A binder to this site on a bacterial YbaB/EbfC family nucleoid-associated protein faced a chemical problem. Its helices and strand carried many charged and polar groups around a few hydrophobic ones, and burying a polar group is costly unless a new partner replaces the water it loses.

Target sequence: MFDKIKDLYHLKKQASALQKELSETIIEVTSPDDLIKVEMSCDQKVKSIHIDASYLDPSRQENLELQLKNVLASALSQSQQVAANKMKEMGGLEGLMGGM

Starting nanobody (VHH): QVQLVESGGGSVQAGGSLRLSCAASGSISNFNAVGWFRQAPGKEREGVAALRVGSGRTYYADSVKGRFTVSLDNAKNTVYLQMNSLKPEDTALYYCAAIARNVRSRNPWIAYIYWGQGTQVTVSA

In silico complex, binder last:
């Protein structure tokens, strides 16, 4: 009984450490032309967006919207992949806890 | 996709030296950082040495500072860990790890998602 309480405490501590690590891990995604850059933390928060001034021409509005959408979608997908890979790496700890 | 393979582990007496190597399947220029981690039985995995690929800046755990040196040989696409003045406390499974080029963290010990299988280092008294 006391071992299960200690195990739950350690699991919660490990989950908090993982969340802190994901919040401190930044991915950068760029458009193919290198004119749009997005930084996203792996807890899925957008940290910055950079758009080159050449995209501020009204004639380029549709292309800007398309490229930004693609960059944001890629950033979200990659942040999820990083989080999943980190959880997979920690699977040995979950396996130990799950064996109880 | 990305594979890291460690080599150079073995048994040595205290005070001895070993040099670990980490070969990458792709170009190391595709990483933001590479690092060495270790795990002794019953202990959590800990960072030992790390190197930022672009800047060349290095980081060391306090327990190994002055004794271990991490380096990169771009021509051989290989990361090294030179371990001098080894102590029994250095006995552990040593892992090479890497951070993707588009991933970063101010903390040099986190965000590693590519890992090798490890190489054993055993230091006898």
């Amino acid at each position: 009984m006391f071992d299960k309480i200690k195990d739950l405490y350690h699991l919660k501590k490990q989950a908090s450490a993982l969340q802190k690590e994901l919040s401190e891990t930044i991915i950068e995604v760029t458009s193919p032309d290198d004119l749009i850059k997005v930084e996203m933390s792996c807890d899925q928060k957008v940290k910055s967006i950079h758009i080159d001034a050449s995209y501020l021409d009204p004639s380029r509005q549709e292309n800007l919207e398309l490229q930004l959408k693609n960059v944001l979608a890629s950033a979200l997908s990659q942040s999820q992949q990083v989080a999943a890979n980190k959880m997979k790496e920690m699977g040995g700890l979950e396996g130990l806890m799950g064996g109880m | 996709q990305v594979q890291l393979v460690e080599s150079g582990g073995g048994s040595v007496q205290a005070g001895g030296s070993l040099r670990l190597s980490c070969a990458a399947s792709g170009s190391i220029s595709n990483f933001n950082a590479v690092g060495w981690f270790r795990q002794a039985p019953g202990k959590e995995r800990e960072g030992v040495a790390a190197l930022r690929v672009g800047s060349g800046r290095t980081y060391y755990a306090d327990s190994v500072k002055g004794r271990f040196t991490v380096s990169l040989d771009n021509a051989k696409n290989t990361v090294y860990l030179q371990m001098n003045s080894l102590k029994p406390e250095d006995t552990a499974l040593y892992y090479c790890a890497a951070i993707a080029r588009n991933v970063r963290s101010r903390n040099p010990w986190i965000a590693y998602i590519y890992w090798g299988q490890g190489t054993q280092v055993t230091v006898s008294a």

Numbering runs sequentially along each chain, not by an antibody scheme. All structures and binding outcomes came from computation, not measurement.

The starting binder used its CDR3 loop. Its Asn102 and Arg104 paired backbone to backbone with target Glu28 and Ile26, while its Ile110 and Ile113 rested on the target's helices. In each round, a script made replacements in the baseline, the best design up to that point.

## Round 1: N102L+A111N

Against the baseline, N102L+A111N lost heavily on predicted affinity. Binder Asn102 had hydrogen-bonded to the target's Glu28 backbone and Gln78, and Ala111 had grazed target Thr25. Leucine cannot form side-chain hydrogen bonds and asparagine is bulkier than alanine, but no reliable pose emerged to show which mattered.

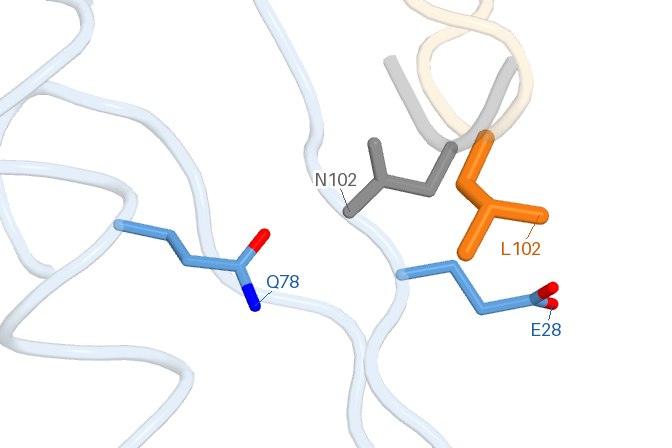
N102L is overlaid on the earlier pose near target Glu28 and Gln78, with the old side chain gray, the new one orange and target residues blue. The close-ups each come from a single predicted structure, whose polar contacts are dashed; only those that persist from model to model count as bonds in the text.

## Round 2: R106P

R106P likely made a better binder than the baseline. The arginine had lacked a steady partner, whereas proline rested against target Glu24. Its ring also restricts the backbone, which may have held the loop in a suitable shape. Pro106 was carried forward.

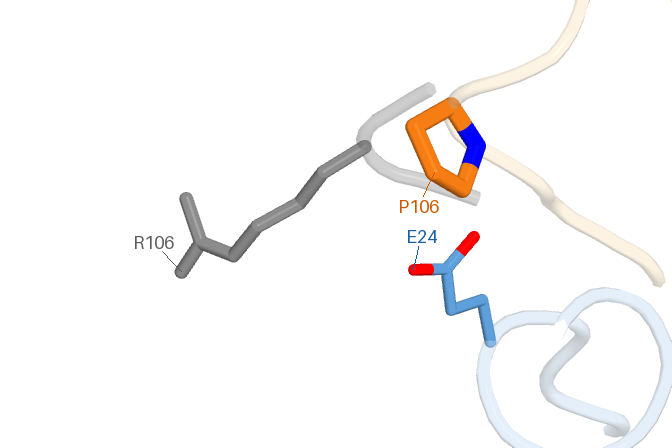
R106P is shown with target Glu24.

## Round 3: N102H+I110L

With N102H+I110L, modelled binding was much weaker than in the baseline, and the complex could not be placed reliably. Histidine might have fitted poorly among Asn102's hydrogen bonds, or leucine's different branching might have disturbed Ile110's contact with target Glu21.

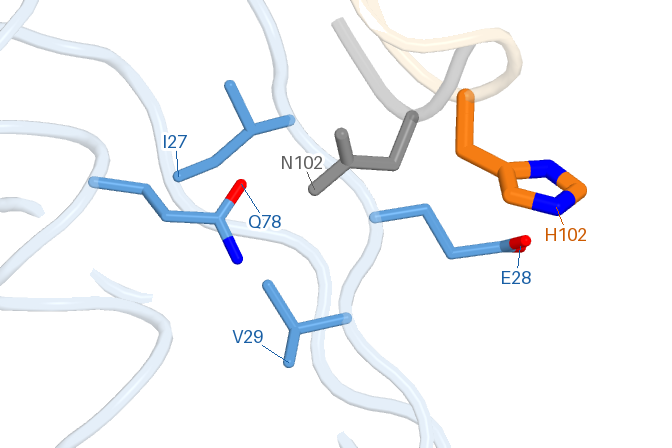
N102H is shown with target Ile27, Glu28, Val29 and Gln78.

## Round 4: R104D+S105D

The computed effect of R104D+S105D on binding was strongly unfavorable, with no dependable pose. Binder Arg104 had formed a salt bridge with target Glu39, and Ser105 a hydrogen bond with target Thr25. Two new negative charges beside this glutamate-rich surface plausibly caused repulsion.

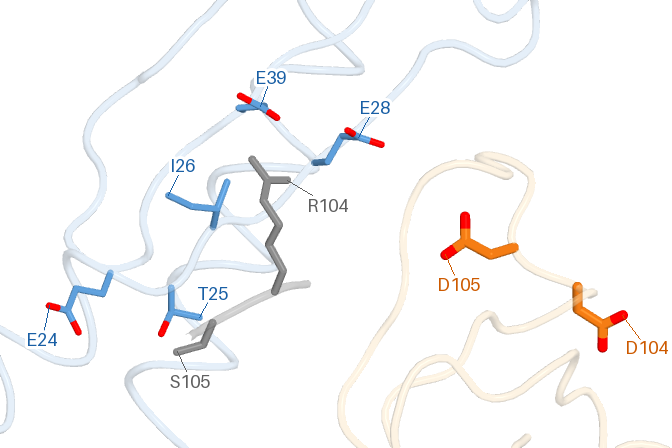
R104D+S105D is overlaid on the earlier pose near target Glu24, Thr25, Ile26, Glu28 and Glu39.

## Round 5: R104I

R104I lost to the baseline on predicted affinity. The backbone hydrogen bond to target Ile26 survived, but the side chain traded its packing on Ile26 and its Glu39 salt bridge for contact with target Glu28. An oily group may have suited that acidic neighbor poorly.

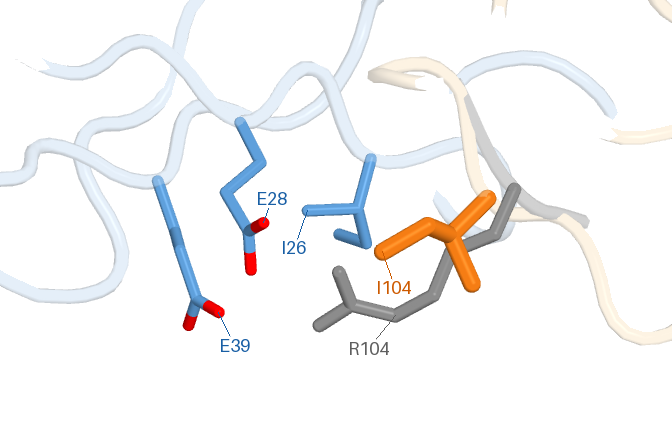
R104I is shown with target Ile26, Glu28 and Glu39.

## Round 6: P106I+I113L

P106I+I113L likely gave a far poorer binder than the baseline. Binder Pro106 had lain against target Glu24, and Ile113 against target Val82. Both positions stayed hydrophobic but changed shape, and without a trustworthy pose their effects could not be separated.

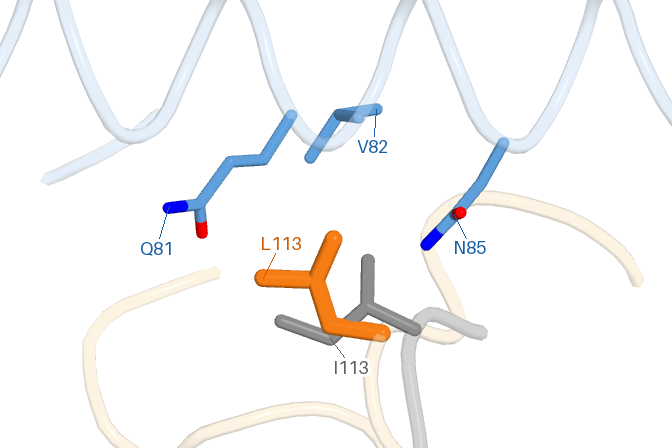
I113L is shown with target Gln81, Val82 and Asn85.

## Round 7: R104T+A111G

With R104T+A111G, modelled binding was much stronger than in the baseline. Thr104 kept only the backbone bond to target Ile26, while Gly111 no longer reached target Thr25 and just brushed Val82.

The binder's framework gained contacts: Phe37 and Glu44 met target Glu89, and Arg45 hydrogen-bonded to the backbone of target Asn85. Smaller residues may have let the nanobody settle closer, though this round could not credit either replacement alone. Both were kept.

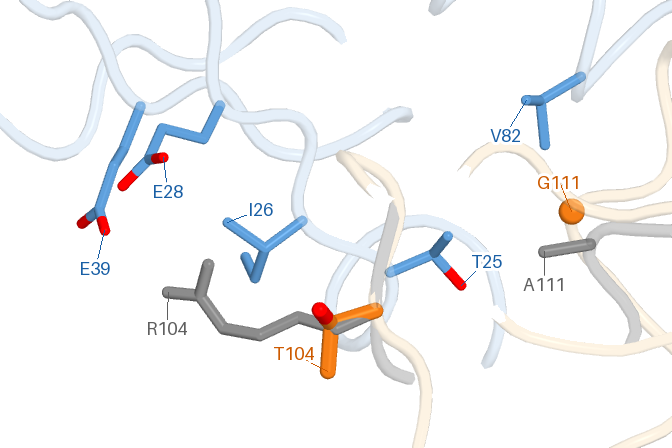
R104T+A111G is shown with target Thr25, Ile26, Glu28, Glu39 and Val82.

## Round 8: P106S

The computed effect of P106S on binding was unfavorable. Serine did not maintain proline's contact with target Glu24, and binder Ile113 lost its packing on target Gln81. That distant change was consistent with a looser loop.

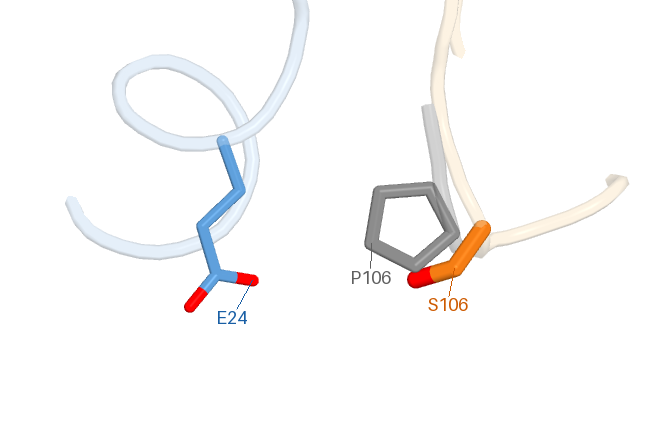
P106S is shown with target Glu24.

## Round 9: S105F

Against the baseline, S105F lost badly on predicted affinity and yielded no credible pose. Serine had both touched and hydrogen-bonded to target Thr25, and a phenyl ring was probably too large for that space.

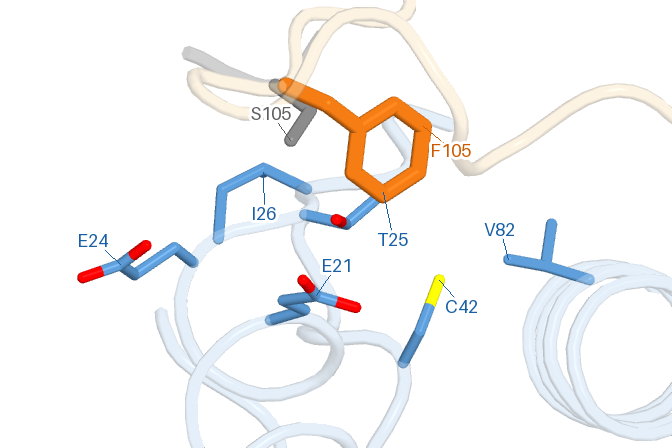
S105F is overlaid on the earlier pose near target Glu21, Glu24, Thr25 and Ile26.

## Round 10: V103W+I110Y

V103W+I110Y likely produced a much poorer binder than the baseline. Binder Val103 had lightly touched target residues 25 to 27 and Gln78, while Ile110 had nestled among target Glu21, Leu22, Val82 and Lys86. Either aromatic ring could have crowded the interface, though the pose was too uncertain to tell.

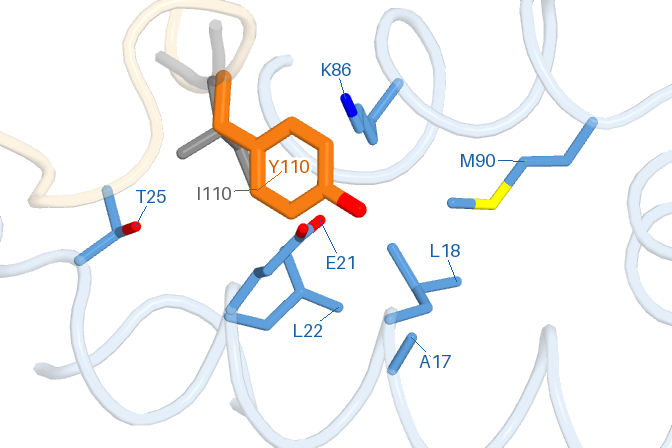
I110Y is overlaid on the earlier pose near target Glu21, Leu22, Thr25 and Lys86.

## Round 11: V103I+S105P

With V103I+S105P, modelled binding was stronger than in the baseline. Ile103 extended valine's light contacts to target Val82. Pro105 gave up serine's hydrogen bond and only skimmed target Glu24 and Thr25.

Elsewhere, binder Pro106 gained packing on target Thr25, and Trp109 a backbone hydrogen bond to target Lys86. Binder Arg45 exchanged a salt bridge with target Glu89 for a hydrogen bond to Asn85. Better filling, a stiffer loop or both may have helped, and the pair entered the baseline.

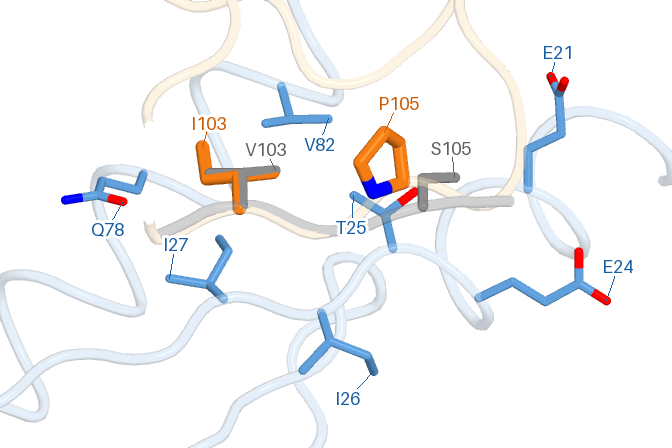
V103I+S105P is shown with target Glu24, Thr25, Ile26, Ile27, Gln78 and Val82.

## Round 12: G111M

The computed effect of G111M on binding was severely unfavorable. Where glycine had only brushed target Val82, methionine pressed on target Thr25 and Lys86, and binder Ile103 now packed on Val82. However, the pose shifted, and binder Phe37 and Glu44 lost their hold on target Glu89, with Glu44 also leaving Met90. The long side chain apparently acted as a wedge.

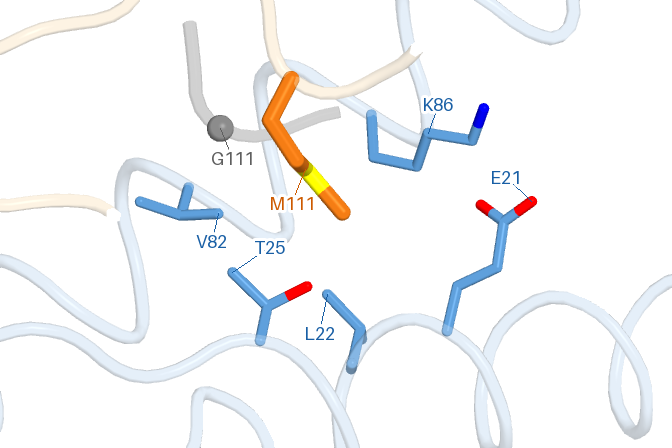
G111M is shown with target Thr25, Val82 and Lys86.

## Round 13: I110A

I110A fell far below the baseline in predicted affinity. Alanine still touched target Glu21 but could not reach Val82 or Lys86. The pose moved, and the same framework contacts with target Glu89 and Met90 disappeared, suggesting that isoleucine helped set the whole binder's orientation.

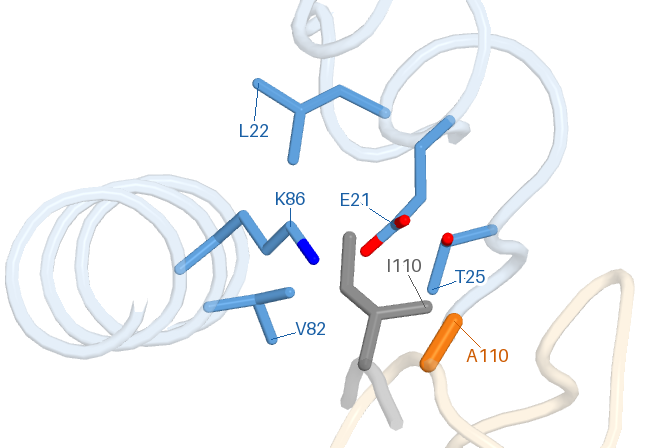
I110A is shown with target Glu21, Val82 and Lys86.

## Round 14: P106R

P106R likely made a poorer binder than the baseline. Arginine kept contact with target Glu24 but not Thr25, and binder Tyr112 lost its backbone hydrogen bond to target Asn85. Since touching Glu24 was not enough, proline's advantage probably lay partly in shaping the loop.

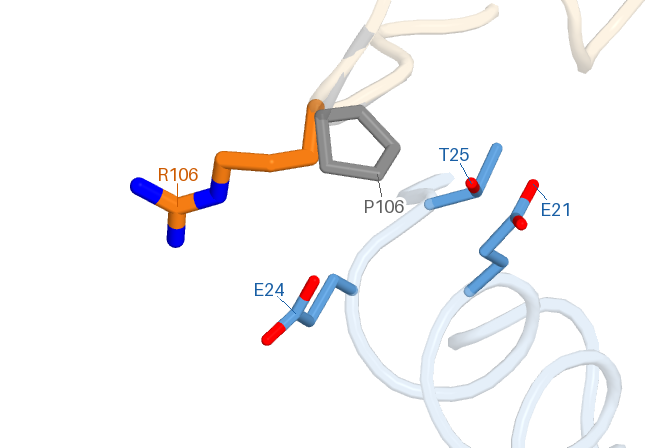
P106R is shown with target Glu21, Glu24 and Thr25.

## Round 15: T104R

With T104R, modelled binding was about as strong as in the baseline, so threonine stayed. Arginine kept the backbone bond and restored both packing on target Ile26 and the salt bridge to target Glu39, to no evident benefit. Exposed salt bridges often barely repay the cost of shedding water. The tie also hinted that A111G had driven the gain in round 7, although the loop had changed since.

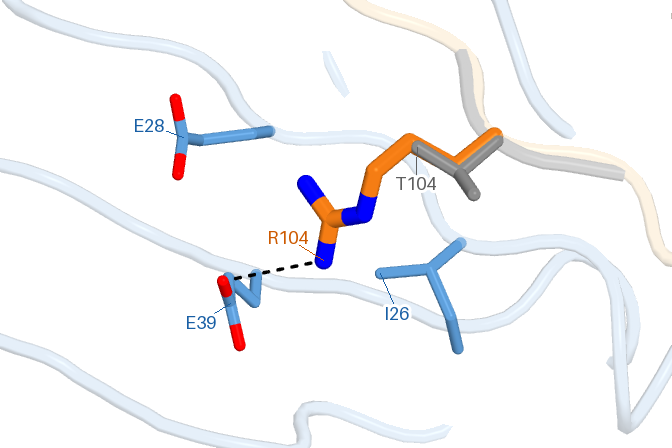
T104R is shown with target Ile26, Glu28 and Glu39.

## Round 16: I110D

The computed effect of I110D on binding was highly unfavorable, and no reliable pose remained. Isoleucine had packed on target Glu21, Val82 and Lys86. Aspartate offered less hydrophobic surface and would probably have buried a negative charge near Glu21.

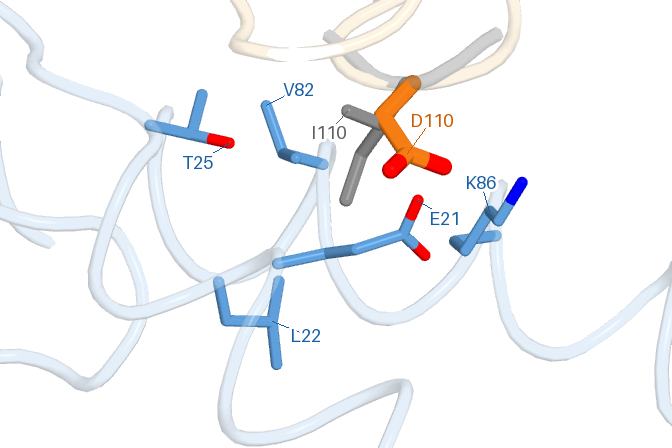
I110D is overlaid on the earlier pose near target Glu21, Leu22, Val82 and Lys86.

## Round 17: I110V+Y112G

Against the baseline, I110V+Y112G lost by a wide margin on predicted affinity, without a dependable pose. Valine shortened the binder's anchor at 110, while glycine may have loosened the backbone through which Tyr112 had bonded to target Asn85. Either could have been responsible.

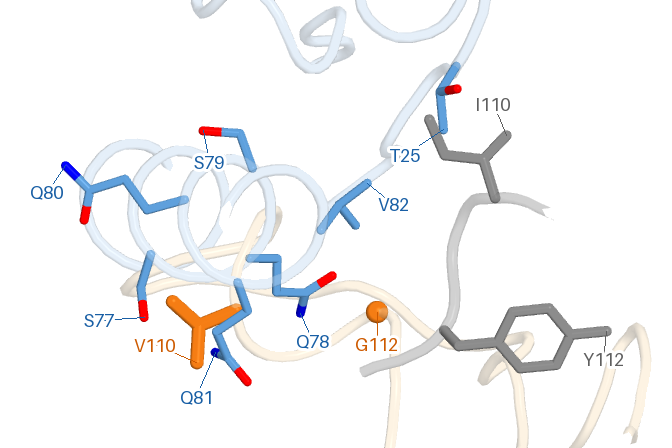
I110V+Y112G is overlaid on the earlier pose near target Thr25, Gln78, Gln81 and Val82.

## What the target wanted

The best design came from round 11 and carried V103I+R104T+S105P+R106P+A111G. It had a confidently modelled interface and was predicted to bind far better than the start.

Final sequence: QVQLVESGGGSVQAGGSLRLSCAASGSISNFNAVGWFRQAPGKEREGVAALRVGSGRTYYADSVKGRFTVSLDNAKNTVYLQMNSLKPEDTALYYCAAIARNITPPNPWIGYIYWGQGTQVTVSA

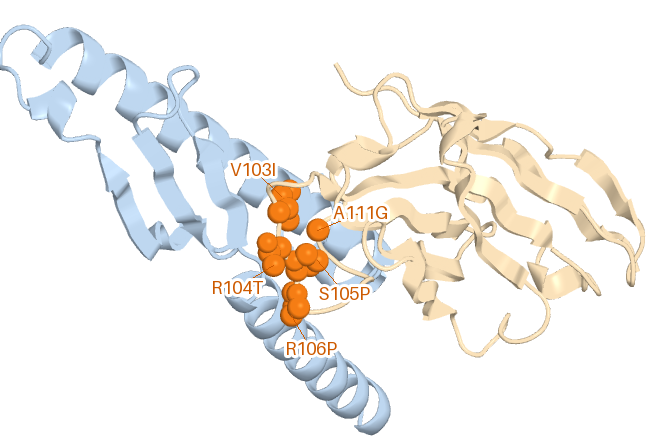
The final complex is shown with the target pale blue, the binder pale orange and side chains that differ from the start as orange spheres.

The predictions favored a CDR3 whose backbone paired with target Ile26 and Glu28, with Asn102 adding hydrogen bonds to Glu28 and Gln78. Threonine and arginine served equally at binder position 104. On the helices, binder Ile110 packed among target Glu21, Val82 and Lys86, and Ile113 against Gln78, Gln81 and Val82. Asn102 and Ile113 were changed only in pairs, so their individual importance remained uncertain.

The models also preferred proline at 106, the Ile103 and Pro105 pair, and glycine at 111. That compact loop accompanied contacts from framework Phe37, Glu44, Arg45 and Trp115 to the target between Asn85 and Gly91. The predictions argued against bulk at binder positions 105 and 111, a small or acidic residue at 110, isoleucine at 104, and paired aspartates beside the target's glutamates.